# Designing a minibinder against the toxin RelE

How does a small protein cover greasy side chains while also accommodating the charges beside them? That is the problem at this site on the addiction module toxin RelE, where tryptophan, leucine and isoleucine lie among lysines and glutamates. Every structure and binding effect described here is computed, not measured.

Target sequence: MSYSIKWTPSVLKDMEKLPEKITERIINKIEELKFNPFHYLEHYEGADVYKLRVGDYRALIDVDFSNKILKVRIVGHRRNIYKKF

Starting binder: MTPREAILELLEMLRDPNPEIPITDETVRKAGFSTALELIKFLMRMLKKAEEAGTKDPAAVFLQ

Here is the predicted structure of the unmutated complex.
């Protein structure tokens, strides 16, 4: 059973500023989470917040286990992402 | 619903700073795209165009 992915305008706006090949890699990796969320996700700062690594970039994702929803909260370079959180 | 109408619905959601936008296989198909990647890239381009036009309404830019 797959998870659904939810995005926000804020994350999409931030991603638009990244190089196109990087945004494609991030999107493709996030889409893989629909079928295997726990293979790539690492727990971060609480029960429901997780980190996805994509090269030098990170995505912070809220997981709703009851409804099987992954919400992409923040995407950014690994050096900067924790300042935004 | 036509693909144009599905696209406008998604673009209207982009105006709200907080909407969670579901990108599902059904949403991708209804909007006339082949993949989630293509749809997401389109939404990003529309957000950029709205910013360049000085508006927070990507649907208005799309209709032009």
């Amino acid at each position: 059973m797959s998870y659904s992915i939810k995005w926000t305008p804020s994350v999409l706006k931030d991603m638009e500023k990244l190089p196109e090949k990087i945004t494609e890699r991030i999107i493709n990796k996030i889409e893989e989470l629909k079928f295997n969320p726990f293979h790539y996700l690492e727990h971060y700062e609480g029960a429901d917040v997780y980190k996805l690594r994509v090269g030098d970039y990170r995505a912070l994702i809220d997981v709703d286990f009851s409804n099987k929803i992954l919400k992409v909260r923040i995407v950014g370079h690994r050096r900067n992402i924790y300042k935004k959180f | 619903m036509t693909p144009r109408e599905a696209i406008l619905e998604l673009l209207e959601m982009l105006r709200d700073p907080n909407p969670e936008i579901p990108i599902t296989d059904e949403t991708v198909r209804k909007a006339g795209f082949s993949t989630a990647l293509e749809l997401i890239k389109f939404l990003m381009r529309m957000l950029k165009k709205a910013e360049e036009a000085g508006t927070k309404d990507p649907a208005a830019v799309f209709l032009q």

The 64-residue binder meets RelE mainly through helix 3 and the loop after helix 1. Each variant is made from, and compared with, the best design so far, and only superior variants are carried forward. Edits always refer to the binder.

## Helix 3 and the binding loop

Q: What comes of combining L14Y in helix 1 with M44H and E51I in helix 3?

A: The variant is far inferior by the score. Originally, binder L14 touches target P9, binder M44 covers target L12, M15 and E16, and binder E51 has no steady partner. The edited binder cannot be placed reliably, so no single edit can be blamed.

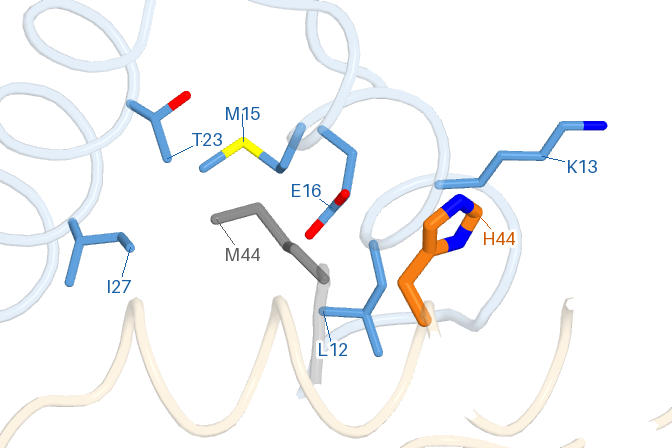
M44H near target L12, M15 and E16, with the old side chain gray, the new one orange and target residues blue. Each close-up shows one of several predicted models, with close polar atoms joined by dashes; the text goes by what most predictions agree on, which may be fewer bonds.

Q: Does N18D, in the loop, make a difference?

A: The score is essentially level. Asparagine has no steady partner, and aspartate only grazes target T8.

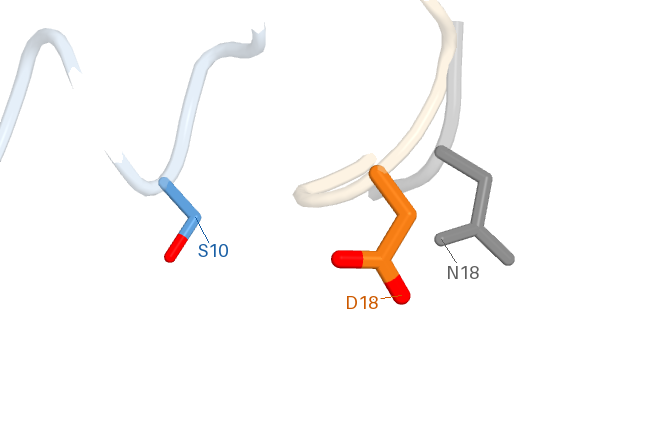
N18D beside target S10.

Q: How does L14H fare with the loop edit I23L?

A: This pair is inferior by the score. Histidine loses leucine's contact with target P9, while binder L23 keeps the backbone hydrogen bond to target I5 and the packing against target W7. The lost nonpolar contact is a plausible cause, though neither edit is isolated.

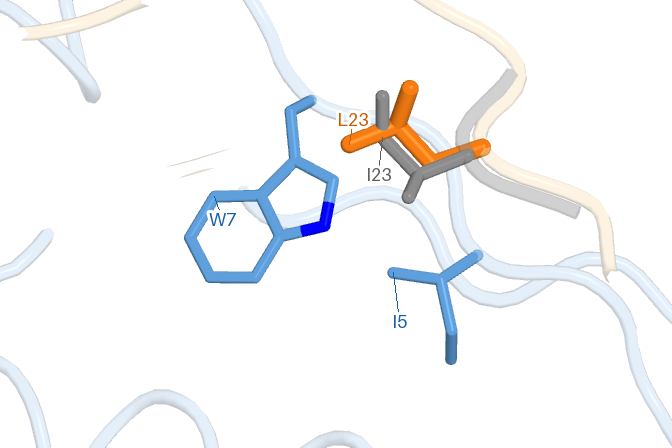
I23L with target I5 and W7.

Q: What if L47V shortens a side chain on helix 3?

A: By the score, it is far inferior. Leucine rests against target L12, whereas valine meets target K13 instead, and binder L43 also loses target L12. A new salt bridge from binder E51 to target K13 apparently cannot replace that hydrophobic cover.

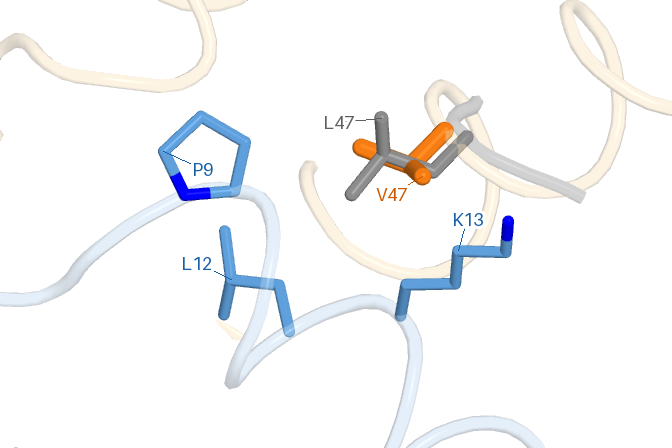
L47V among target P9, L12 and K13.

## The target's strand and nearby charges

Q: What follows from E20Q and P22D in the loop, plus D25W in helix 2?

A: The result is inferior by the score. Glutamine gives up salt bridges to target K6 and K71, and tryptophan loses the one to target K34. Binder D22 gains a bridge to target K6, seemingly too little compensation.

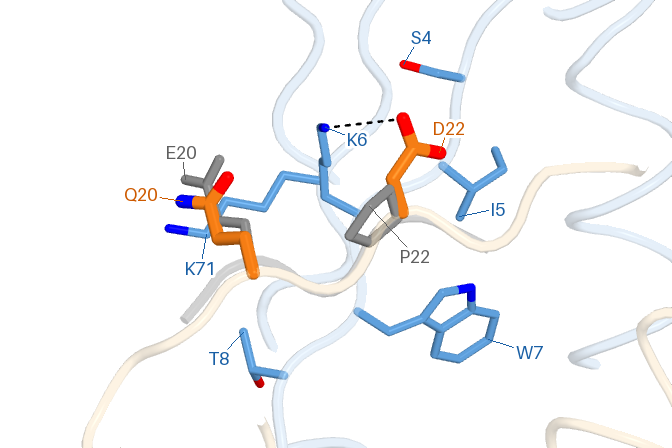
E20Q and P22D near target K6 and K71.

Q: How does I23Q do alone?

A: It proves inferior by the score. The backbone bond to target I5 survives, but packing against target W7 gives way to hydrogen bonds with target W7 and E31. Such bonds must compete with water, so nonpolar contact is probably worth more here.

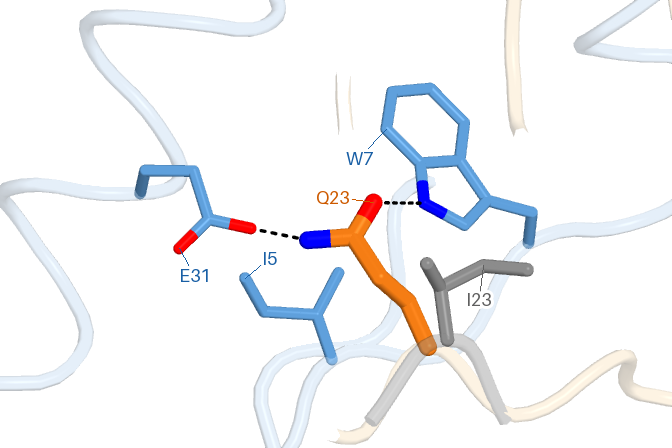
I23Q with target I5, W7 and E31.

Q: What does P17D do in the loop?

A: This variant is superior by the score and becomes the best design so far. Proline only brushes target P9, while aspartate forms a salt bridge with target K13. That charge pairing plausibly explains the gain in this version of the loop.

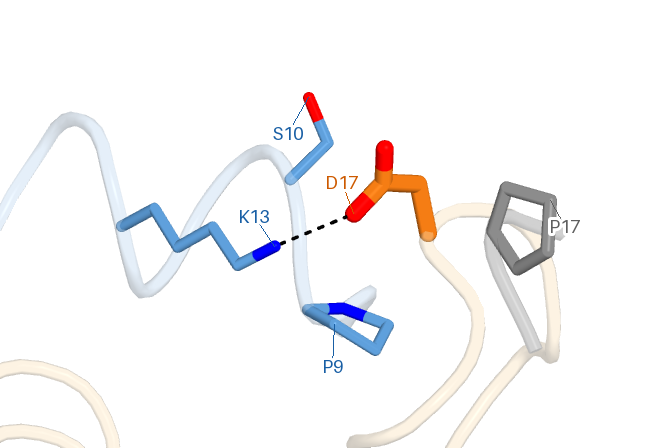
P17D near target P9, S10 and K13.

## Around target E16 and P9

Q: How do two histidines on helix 3, A36H and K48H, perform?

A: They are far inferior by the score. Binder H36 keeps alanine's contact with target E31 and adds hydrogen bonds to target E31 and K34. Binder H48 trades a salt bridge with target E16 for a hydrogen bond. Either added bulk or lost charge could be responsible.

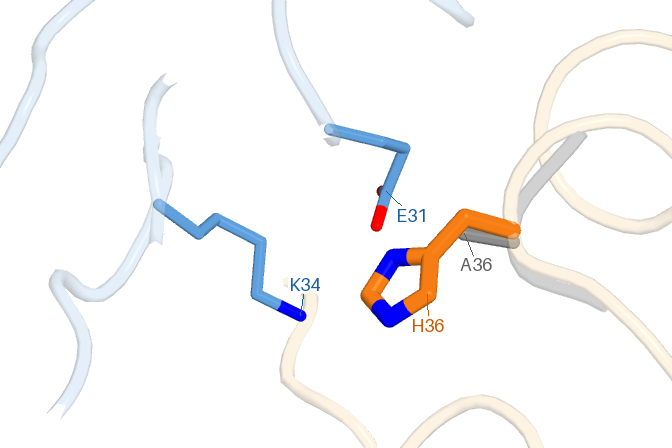
A36H beside target E31 and K34.

Q: What about the loop edits N18S and I21M, together with K48V?

A: The score marks this variant as inferior. Binder position 18 stays peripheral, and methionine keeps isoleucine's contacts with target W7 and P9 while reaching target L12, which binder M44 loses. Valine still touches target E16 but cannot pair with its charge, one possible cost.

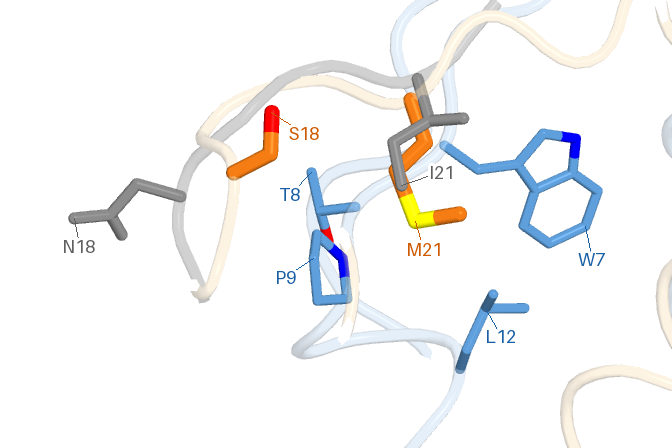
I21M and N18S near target W7, P9 and L12.

Q: And L14W with the loop edit D16F and K48N?

A: This combination is inferior by the score. Tryptophan extends from target P9 to T8 and L12, while phenylalanine loses aspartate's faint contact with target P9. Asparagine reduces the salt bridge with target E16 to a hydrogen bond, and binder E20 loses its bridge to target K6. The lost charge pairs may outweigh the extra packing.

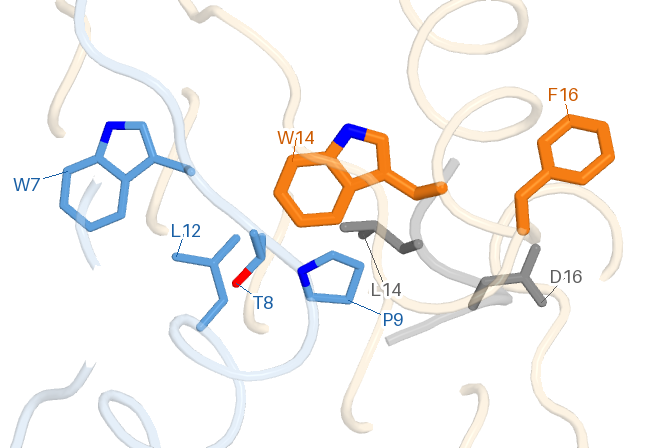
L14W and D16F near target T8, P9 and L12.

## The hydrophobic patch and its surroundings

Q: What happens when N18D is paired with M44L?

A: The pair is superior by the score, and both edits are carried forward. Leucine keeps methionine's contacts with target L12, M15 and E16 and adds target T23, while binder position 18 remains marginal. Binder L14 and I21 also reach target L12, although binder E20 loses target K71. Broader packing may explain the gain, but neither edit earns sole credit.

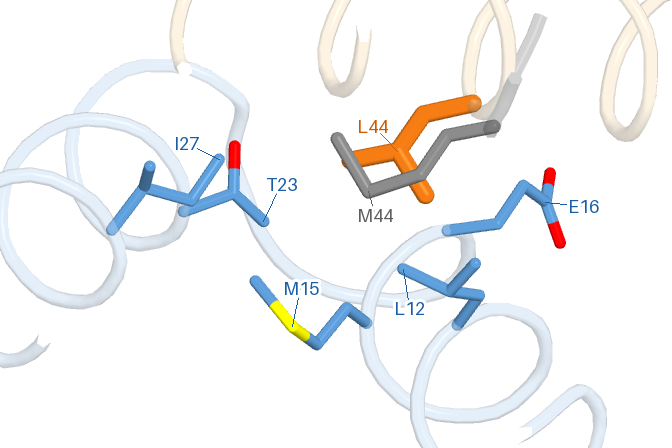
M44L among target L12, M15, E16 and T23.

Q: Does I7T in helix 1 matter?

A: It leaves the score about the same. Neither side chain makes steady contact with RelE.

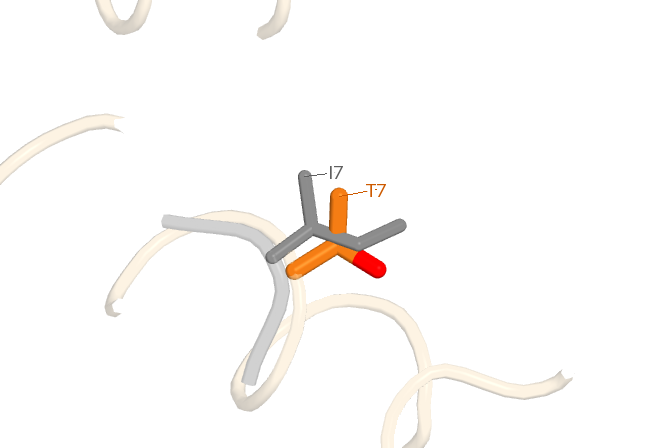
I7T, with no target residue close enough to draw.

Q: What if E20D shortens an acid in the loop?

A: The shorter version is inferior by the score. It still touches target K6, but its salt bridge moves from K6 to target K71, and binder D25 gains one with target K34. Since the charge is unchanged, glutamate's reach probably matters.

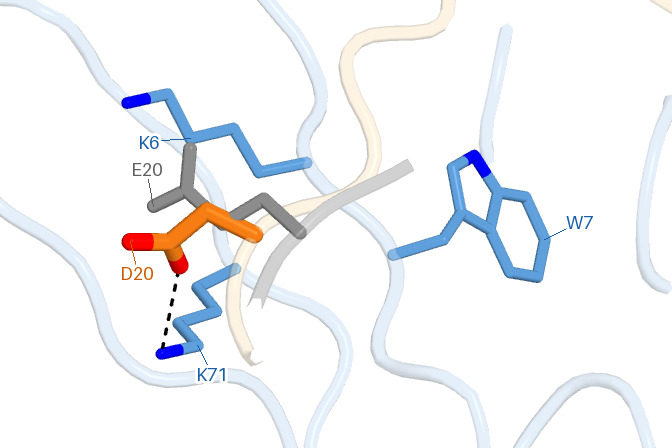
E20D with target K6, W7 and K71.

Q: How does M13N in helix 1 fare alongside D17L and L47Q?

A: By the score, this variant is far inferior. Binder position 13 still only skims target P9. Binder L17 touches target P9 and K13 without the salt bridge, and binder Q47 keeps target E16 but loses target L12 and K13. The backbone bond to target W7 also shifts from binder I21 to I23. The loss at target L12 echoes L47V, though the causes cannot be separated.

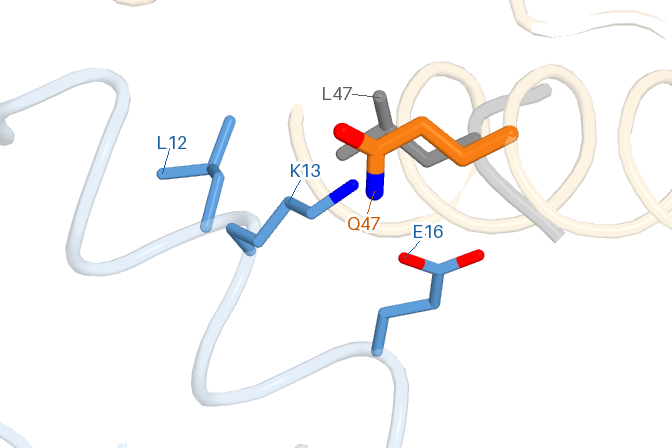
L47Q near target L12, K13 and E16.

Q: What comes of two reversions, D17P and L44M, with the loop edit P19T?

A: Together they are superior by the score, and all are kept. Proline exchanges the salt bridge to target K13 for a backbone hydrogen bond with target S10, and methionine gives up target T23. Threonine, like the proline it replaces, only grazes target W7, T8 and P9. Binder I23 regains its backbone bond to target I5, and binder D25 its bridge to target K34, suggesting a better-seated loop.

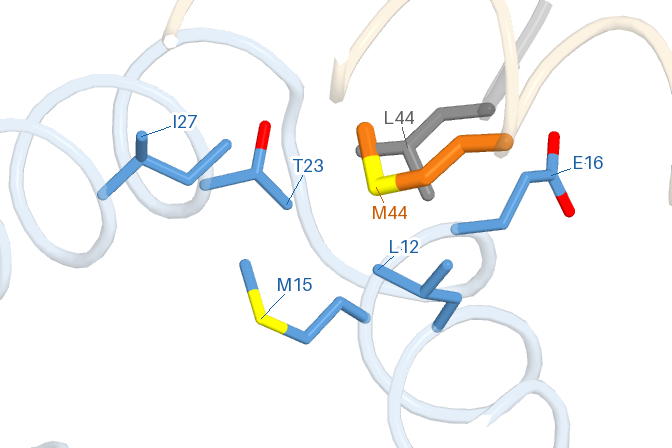
L44M among target L12, M15, E16 and T23.

Q: What does T27V do in helix 2?

A: The two designs roughly tie by the score, so threonine stays. Neither residue has a steady target partner.

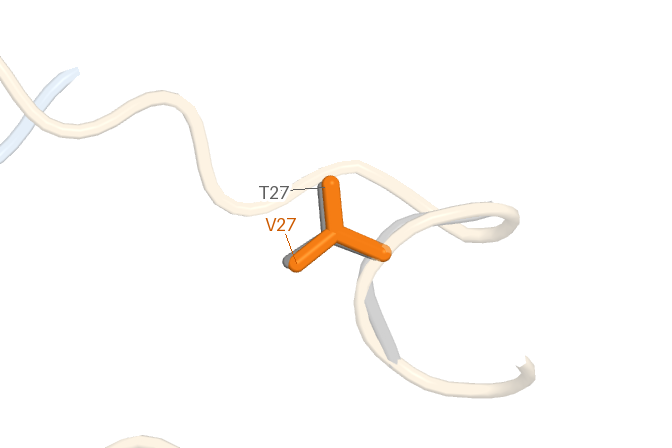
T27V, with no target residue near enough to show.

## The whole interface

The best design overall is far superior to the start by the score, yet differs only by N18D and P19T. Because N18D alone changes little, P19T seems important, perhaps jointly with it, although threonine's faint contacts do not explain why.

Final binder: MTPREAILELLEMLRDPDTEIPITDETVRKAGFSTALELIKFLMRMLKKAEEAGTKDPAAVFLQ

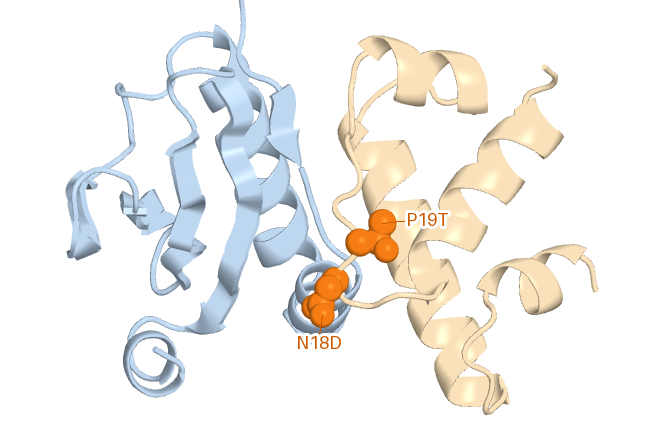
The final complex, with the target pale blue, the binder pale orange and the side chains from N18D and P19T as orange spheres.

The predictions favor a nonpolar face on helix 3, with binder L43, M44 and L47 around target L12, and binder L37 and I40 against target I27. Position 47 does better with leucine than with valine, while both methionine and leucine appear at 44 in superior designs. Binder L14 and I21 cover target P9. In the loop, binder I21 and I23 pair their backbones with target W7 and I5, and position 23 favors a nonpolar side chain.

Around this core, the favored design matches charges: binder E20 with target K6 and K71, binder D25 with target K34, binder K41 with target E20 and E24, and binder K48 with target E16. The predictions disfavor shortening binder L47 or E20, or placing glutamine at 23. Replacing binder K48 or putting an aromatic residue at 14 also accompanies inferior results, though only in combination with other edits.